Biochemist: How does a small protein grip an exposed strand edge, where backbone groups need hydrogen-bond partners and the side chains mix charge with grease? That is the problem on tail completion protein gp17 from Pseudomonadota.

The target sequence is MEEDLRALLIADAGVAAAVAARVSWGGRPQGSDLPAILLHLVARPGAHLLDGPSGLVESRVQVDCWGRTYAGAKLAARAAERALDGFGRVGSGVIGGTRFQGIFRIVSRDMSEARIVDGGDVVEQLFATSMDFSIRHQEEP

The starting minibinder is SPFGDENVIRIMRIYNENDELKYIVLLVRDDDGYSLEAYEADDEDGEPIASEDLGDLPSLSDDEIDALALALVRQ

Here is the predicted structure of the unmutated complex.
Amino acid sequence: MEEDLRALLIADAGVAAAVAARVSWGGRPQGSDLPAILLHLVARPGAHLLDGPSGLVESRVQVDCWGRTYAGAKLAARAAERALDGFGRVGSGVIGGTRFQGIFRIVSRDMSEARIVDGGDVVEQLFATSMDFSIRHQEEP
Amino acid sequence: SPFGDENVIRIMRIYNENDELKYIVLLVRDDDGYSLEAYEADDEDGEPIASEDLGDLPSLSDDEIDALALALVRQ
Repeated sequence: MEEDLRALLIADAGVAAAVAARVSWGGRPQGSDLPAILLHLVARPGAHLLDGPSGLVESRVQVDCWGRTYAGAKLAARAAERALDGFGRVGSGVIGGTRFQGIFRIVSRDMSEARIVDGGDVVEQLFATSMDFSIRHQEEP
Repeated sequence: SPFGDENVIRIMRIYNENDELKYIVLLVRDDDGYSLEAYEADDEDGEPIASEDLGDLPSLSDDEIDALALALVRQ
């Protein structure tokens, strides 16, 4: 599922306009590589398998859209949300070896990171919009 | 993360010049309004080292909130 979710985002024209191909799993934002999207799989006890016979799974993914400004982060987040929200409810929903049955945003929050020197002066600050998505999916045979 | 609570509206991580995490500041919403809570990175489960009530948060921009968070850890 992870590889195919990344591929979904990279293939989207709106996402490409905002972050080019800078979509990756894990890590911290790097100031030289912004704007960018960082993906994290969130562990959810007891909610992994929805339908045993079909192999339908529900996963929660945190989508962190980083920018050099809040405006840049919010533009990337809007592009990612437009690409993801409702995906798989219409059409095949197939990307690579994954069938997506539906993707929905759960929650959104803002984040920032600052680096300071002694005396409190800020030498670098990065900004993000962070969104959690619910993803229903199953493997293609 | 303990900071992934839905009551947490904003998270700011503050690093020193050597990229070591020093502080985490949260913007939290509860029944009484918004507040900032600052924590030392090595005591994230402890008590905040500083806090400030912001009330209803009606007119602050994202940058203004981050400026207040930075000021809170400079005390």

Structural biologist: All structures and effects here are computed, with each outcome reflecting a model's assessment of the interface rather than a measurement. The binder's first strand and following loop, from I9 to E17, pair with the target backbone from D110 to I116. Alongside, the binder's helix brings D62 and D66 to target Y70, and L70 to target V122.

Biochemist: Taking the start as the running best, what do the binder mutations I14->M, E17->R and D62->M do?

Structural biologist: They are predicted to impair binding greatly. M14 only grazes target I116, and residue 17 loses its backbone hydrogen bond there. M62 cannot keep the salt bridge to target K74, while binder R10 and D66 stop hydrogen bonding to target Y70. With both strand and helix loosened, no single mutation can be blamed.

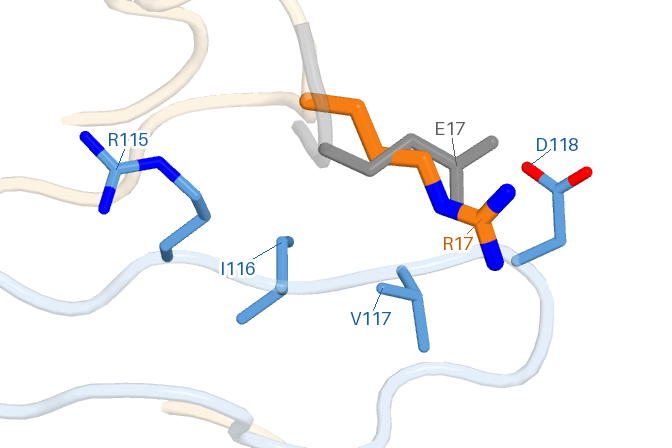
E17->R near target R115, I116, V117 and D118, with the old side chain gray, the new one orange and target residues blue. The close-ups each come from a single predicted structure, whose polar contacts are dashed; some don't hold up in repeat predictions, and the text doesn't count them.

Biochemist: What about I11->L, I14->S and L70->Y?

Structural biologist: This design is expected to reduce affinity. The new tyrosine reaches beyond target V122 to A114 and I116 and hydrogen bonds to S112. However, L11 loses isoleucine's contact with target R109, and the backbone bonds from binder I9 and E17 disappear. Fraying at both ends of the pairing may outweigh the tyrosine's gains.

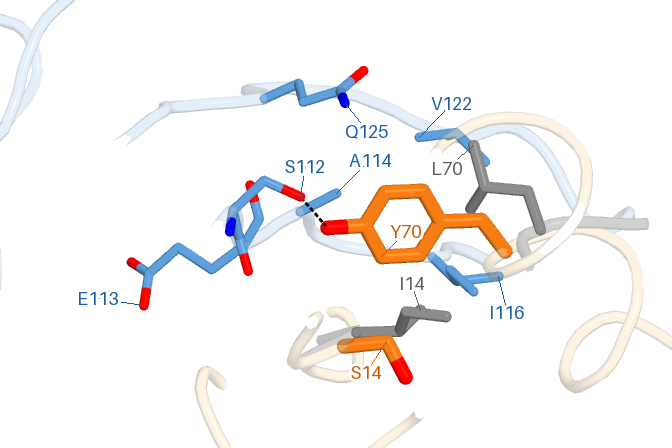
L70->Y and I14->S among target S112, A114, I116 and V122.

Biochemist: Suppose the strand takes I11->N, R13->I and I14->T.

Structural biologist: Binding is predicted to be severely impaired. The binder cannot be placed reliably, so its new contacts are unknown. The isoleucines it gives up covered target R109, M111 and I116, surfaces that smaller polar side chains plausibly suit less well.

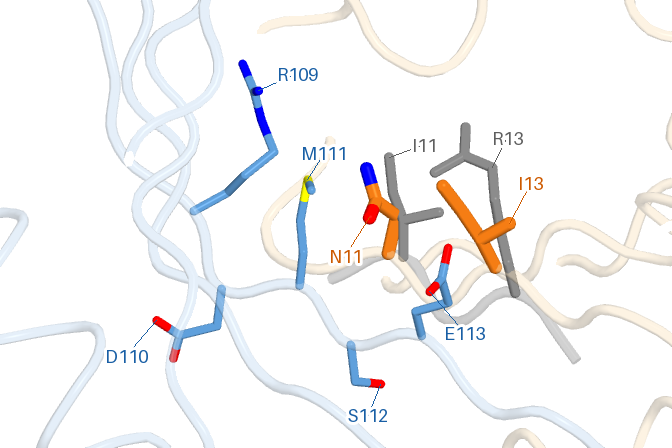
I11->N and R13->I beside target R109 through E113.

Biochemist: And G4->I with Y15->F?

Structural biologist: Predicted binding is essentially unchanged. In the binder's opening loop, I4 only brushes target R109, as glycine did. F15 gives up the hydroxyl's hydrogen bond to target E113 but still lies against R28 and E113, suggesting that the ring matters more than the hydroxyl.

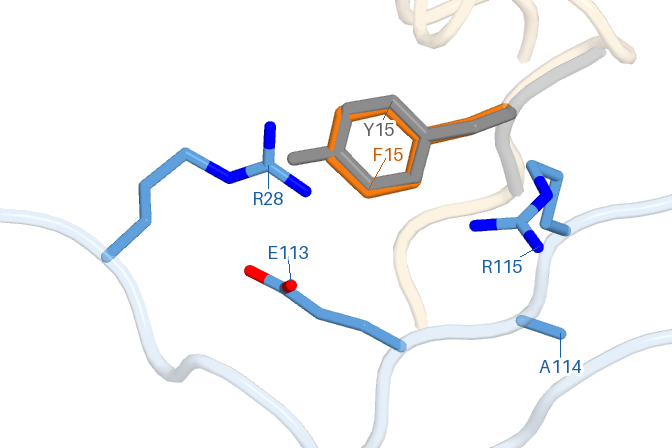
Y15->F with target R28, E113, A114 and R115.

Biochemist: How do G4->E, I14->Y and N16->M compare?

Structural biologist: They leave expected affinity about where it was. E4 finds no lasting partner, while Y14 adds contact with target A114 and M16 settles against I116. Those gains may be offset by lost hydrogen bonds, from binder E17 to target I116 and from binder D66 to target S112. The start remains the running best.

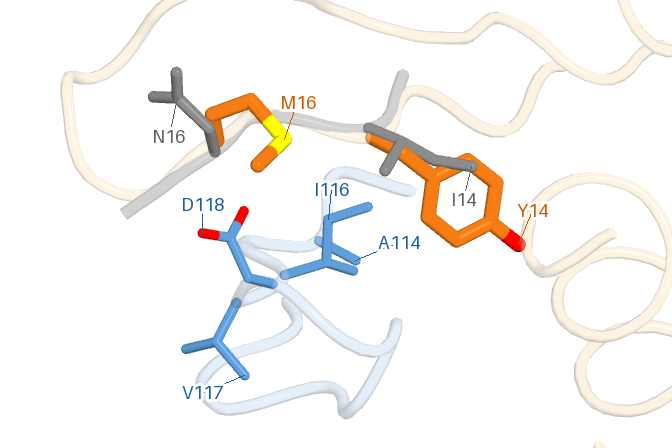
I14->Y and N16->M near target A114, I116 and V117.

Biochemist: What happens with R10->S, N16->Y and D66->A?

Structural biologist: A large reduction in affinity is expected. Binder D66 hydrogen bonded to target Y70, S112 and Q125, which alanine's methyl group cannot do. S10 loses arginine's bond to target Y70 and its salt bridge to D110. Y16 does reach target I116, but that seems poor compensation for dismantling a polar network.

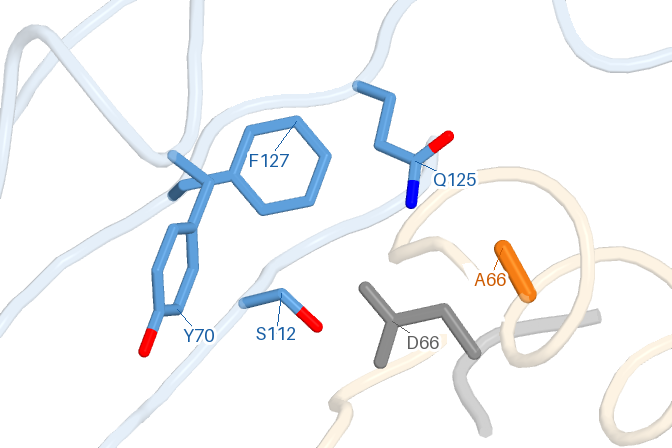
D66->A facing target Y70, S112, Q125 and F127.

Biochemist: What of the aromatic mutations Y15->W and R74->Y?

Structural biologist: Together they are predicted to impair binding. W15 still rests against target R28 and E113 but lacks tyrosine's bond to E113. On the helix, Y74 gains target I116 and loses arginine's hydrogen bond to the G120 backbone. Phenylalanine tolerated the loss at 15, so these contacts do not fully explain the result.

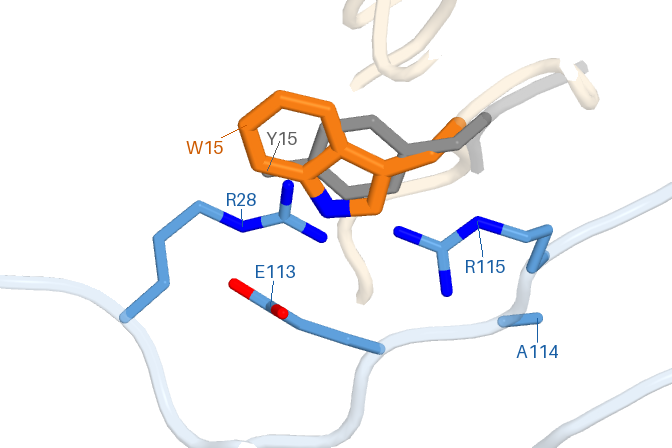
Y15->W beside target R28, E113 and R115.

Biochemist: And N16->F with L70->N?

Structural biologist: Expected affinity is reduced. F16 only skims target R115 and I116, as asparagine did, and N70 still touches target V122. The contacts say little, though a polar amide is probably a poorer neighbor for valine than leucine is.

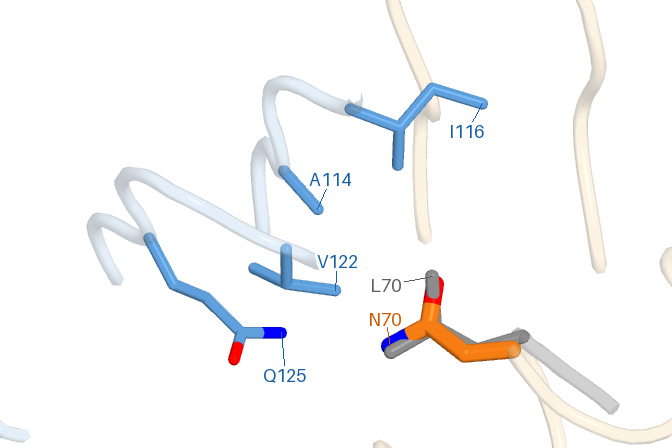
L70->N near target A114, I116, V122 and Q125.

Biochemist: Where do R10->H, R13->M and R74->W lead?

Structural biologist: This design is predicted to improve binding and becomes the running best. H10 loses the salt bridge to target D110 but keeps the hydrogen bond to Y70 and now leans on that residue. M13 adds side-chain contact with target W66, M111 and E113, and W74 spreads over target I116, G119 and G120. Each adds contact, so the credit cannot be divided.

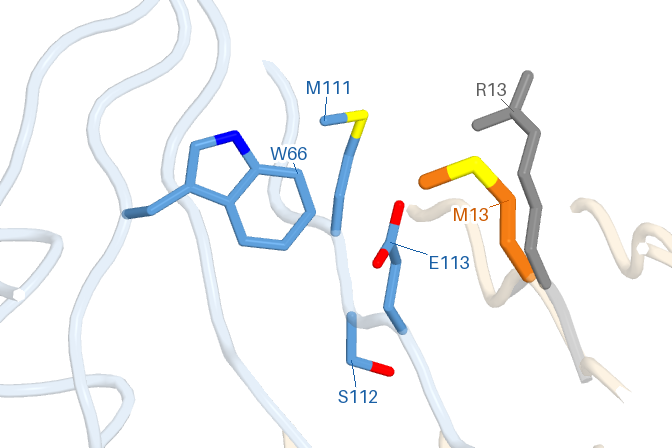
R13->M with target W66, M111, S112 and E113.

Biochemist: On that background, what do D62->N and W74->H do?

Structural biologist: They are expected to enhance affinity, and both carry forward. Binder D62 formed a salt bridge with target K74 but sat close to the negative D110. Neutral asparagine gives up that bridge and hydrogen bonds to D110 instead. H74 retains only the contact with target G120. Relief of charge repulsion is a likely explanation, although the mutations are not separated.

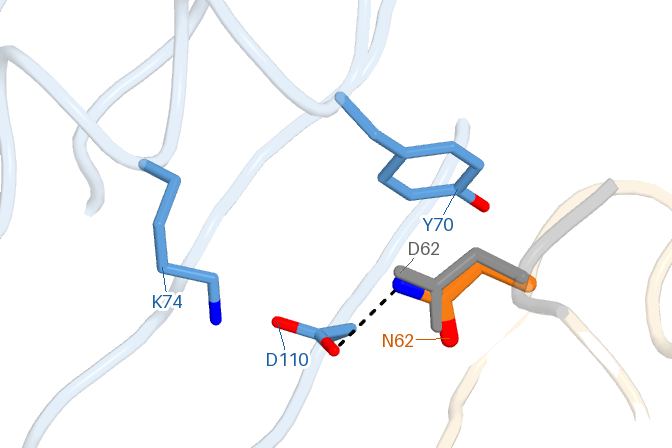
D62->N among target Y70, K74 and D110.

Biochemist: What about Y15->F with K22->R?

Structural biologist: No appreciable change in binding is predicted, so the running best stays. F15 sheds hydrogen bonds to target R28 and E113, keeps its ring against both and also touches R115. Neither residue at 22, on the second strand, engages the target consistently. Again the hydroxyl looks dispensable.

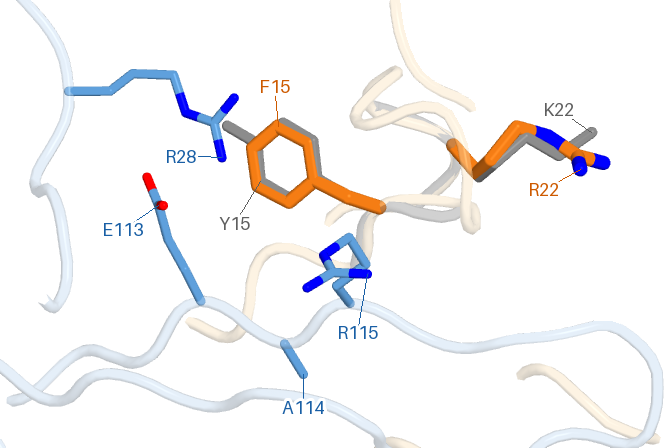
Y15->F and K22->R, shown with target R28, E113 and R115.

Biochemist: How about M13->F, D19->A and N62->R?

Structural biologist: Those are expected to reduce affinity sharply. F13 loses methionine's contact with target W66, and A19 removes a loop salt bridge to target R28. Binder F3 and G4 lose contacts too. R62 does form a salt bridge with target D110, but that attractive pairing does not rescue the design.

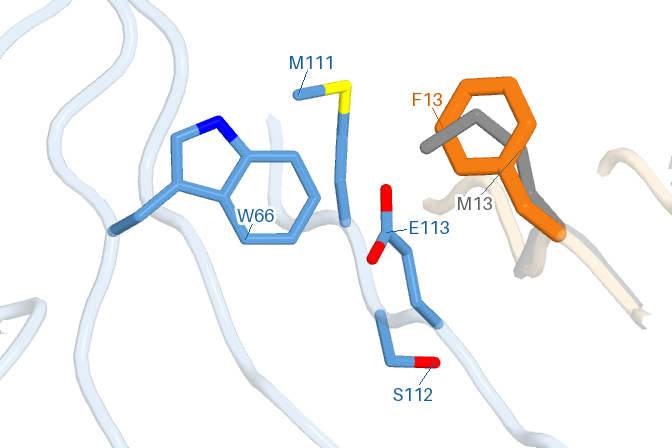
M13->F near target W66, M111 and E113.

Biochemist: And Y15->I with E17->D?

Structural biologist: The pair is predicted to impair binding heavily, and the binder adopts a different pose. The backbone of residue 15 now bonds to target I116 and D118 instead of A114 and I116, while D17 loses its backbone bond and scarcely reaches V117. The ring against target R28 and E113 may have helped hold the strands in register.

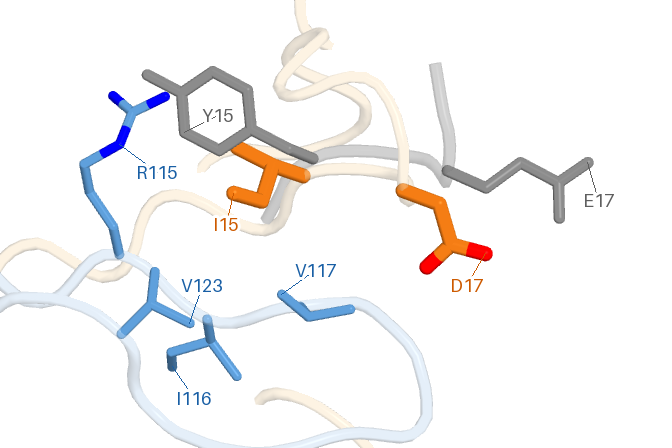
Y15->I and E17->D near target R115, I116 and V117, with the old binder superimposed on the new pose.

Biochemist: What follows from E6->L, E17->I and N62->R?

Structural biologist: A steep reduction in affinity is expected. L6 sits more closely against target V107, and I17 keeps its backbone bond while shifting its contact from target V117 to R115. R62 leaves target D110 for F127, and binder H10 loses its hold on target Y70. The long arginine may crowd this junction, though its companions could also contribute.

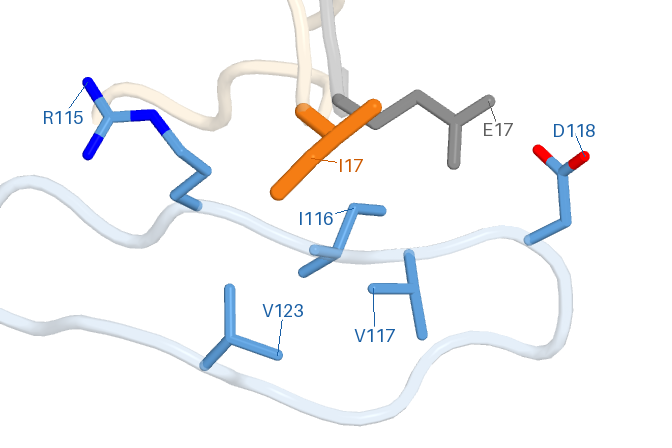
E17->I beside target R115, I116, V117 and D118.

Biochemist: What about G4->I, M13->R and Y15->F?

Structural biologist: Binding is predicted to improve, making this the running best. I4 trades glycine's backbone bond to target R60 for contact with R109, and binder S1 gains backbone bonds to target L41 and A43. R13 gives up methionine's side-chain contacts, and F15 keeps its ring in place without the hydroxyl's bonds. The newly anchored N-terminus may explain the gain, but G4->I with Y15->F was neutral earlier, so context seems to matter.

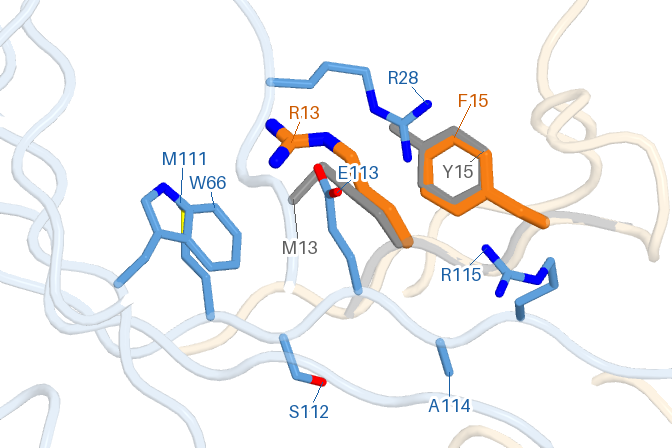
Y15->F and M13->R with target R28, W66, M111 and E113.

Biochemist: How do E17->D, N62->T and D66->T fare?

Structural biologist: They are predicted to impair binding. D17 keeps the backbone bond to target I116 and the contact with V117. T62 abandons target Y70 and D110 for F127, and T66 retains only the bond to Q125. Binder H10 also leaves target Y70 for S112, so the weakened network around that tyrosine is the likelier cause.

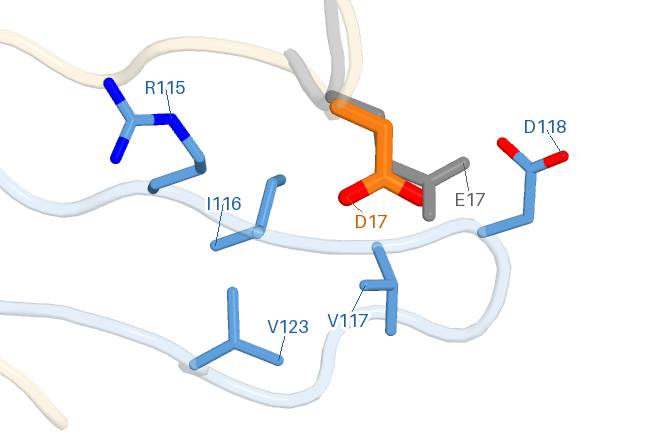
E17->D near target R115, I116, V117 and D118.

Biochemist: And H10->R with M12->F?

Structural biologist: Affinity is expected to be much reduced. F12 presses against target S112 and A114, which methionine hardly reached. R10 bonds to target S112 in place of Y70, and binder S1 loses its backbone bonds. Arginine reached target Y70 in the starting design, so the bulky F12 or other changed neighbors may be redirecting it.

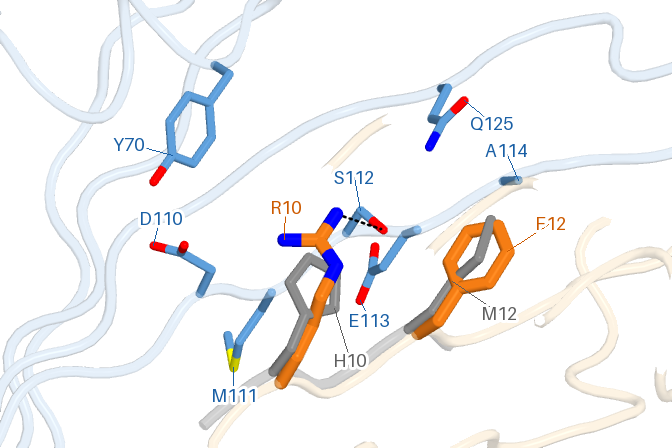
H10->R and M12->F among target Y70, D110, S112 and A114.

Biochemist: What do I11->E, R13->D and F15->W do?

Structural biologist: They are predicted to impair binding substantially. E11 gains a salt bridge to target R109, W15 contacts the same residues as phenylalanine, and all three keep their backbone bonds. Yet the pose shifts and binder S1 comes loose. Added carboxylates may sit badly along a strand bearing target D110 and E113.

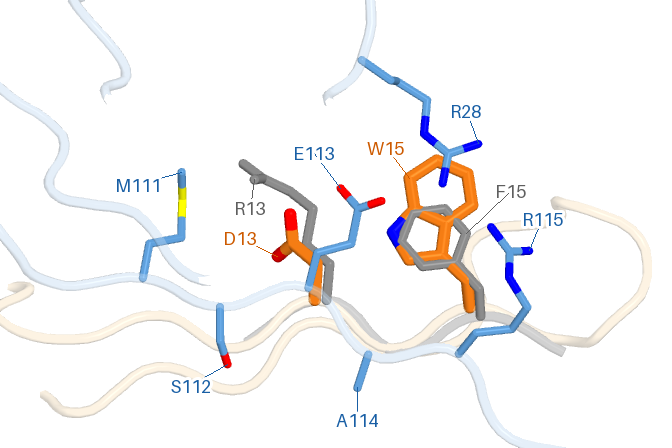
F15->W and R13->D near target R28, M111 and E113.

Biochemist: And I4->L, E17->P and H74->R?

Structural biologist: This design is expected to reduce affinity. L4 adds contact with target Q62, but binder S1 detaches and R74 only grazes target G120, where histidine rested. Proline has no backbone NH to donate, consistent with residue 17 losing its hydrogen bond to target I116.

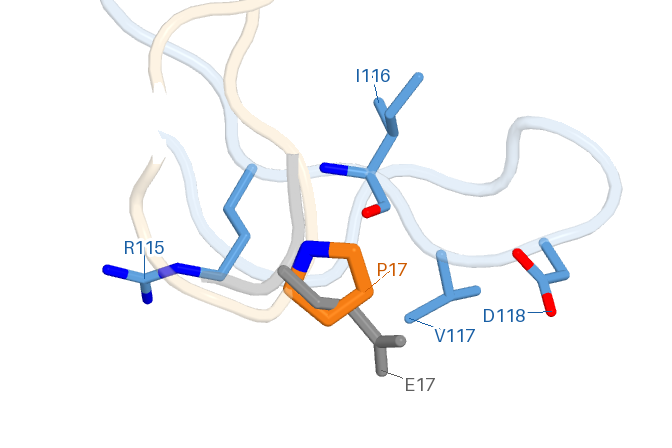
E17->P with target R115, I116, V117 and D118.

Biochemist: Which design is best overall?

Structural biologist: The one carrying G4->I, R10->H, Y15->F, D62->N and R74->H relative to the start, with R13 restored. It is predicted to improve binding greatly, and its modelled interface is confident.

Its sequence is SPFIDENVIHIMRIFNENDELKYIVLLVRDDDGYSLEAYEADDEDGEPIASEDLGDLPSLSNDEIDALALALVHQ

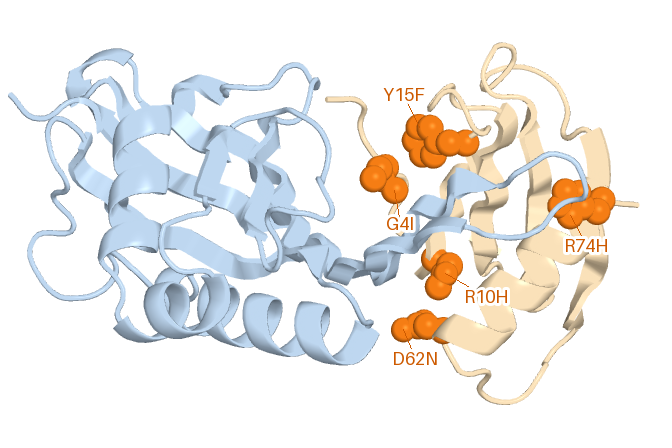
The whole final complex, with the target pale blue, the binder pale orange and side chains that differ from the start as orange spheres.

Biochemist: So what does this target want from a binder?

Structural biologist: The predictions favor intact backbone pairing from binder positions 9, 11, 13, 15 and 17 to target D110 through I116. They favor isoleucine at 11 against target M111, a hydrophobic residue at 14 against I116, and phenylalanine or tyrosine at 15 against R28 and E113. Arginine or methionine serves at 13, and glutamate is the safest choice at 17.

Around target Y70, they favor a compact polar group of binder H10, N62 and D66, with the neutral amide facing target D110 and the aspartate also bonding to target S112 and Q125. Binder L70 covers target V122, binder H74 rests on target G120, and an N-terminus anchored at target L41 and A43 extends the interface.

Since mutations came in groups, the warnings are inferences. The predictions argue against arginine at 62, replacing D66, polar residues at 11, tryptophan or isoleucine at 15, and proline at 17. An added salt bridge or larger side chain is unlikely to pay if the strand pairing or the network around target Y70 suffers.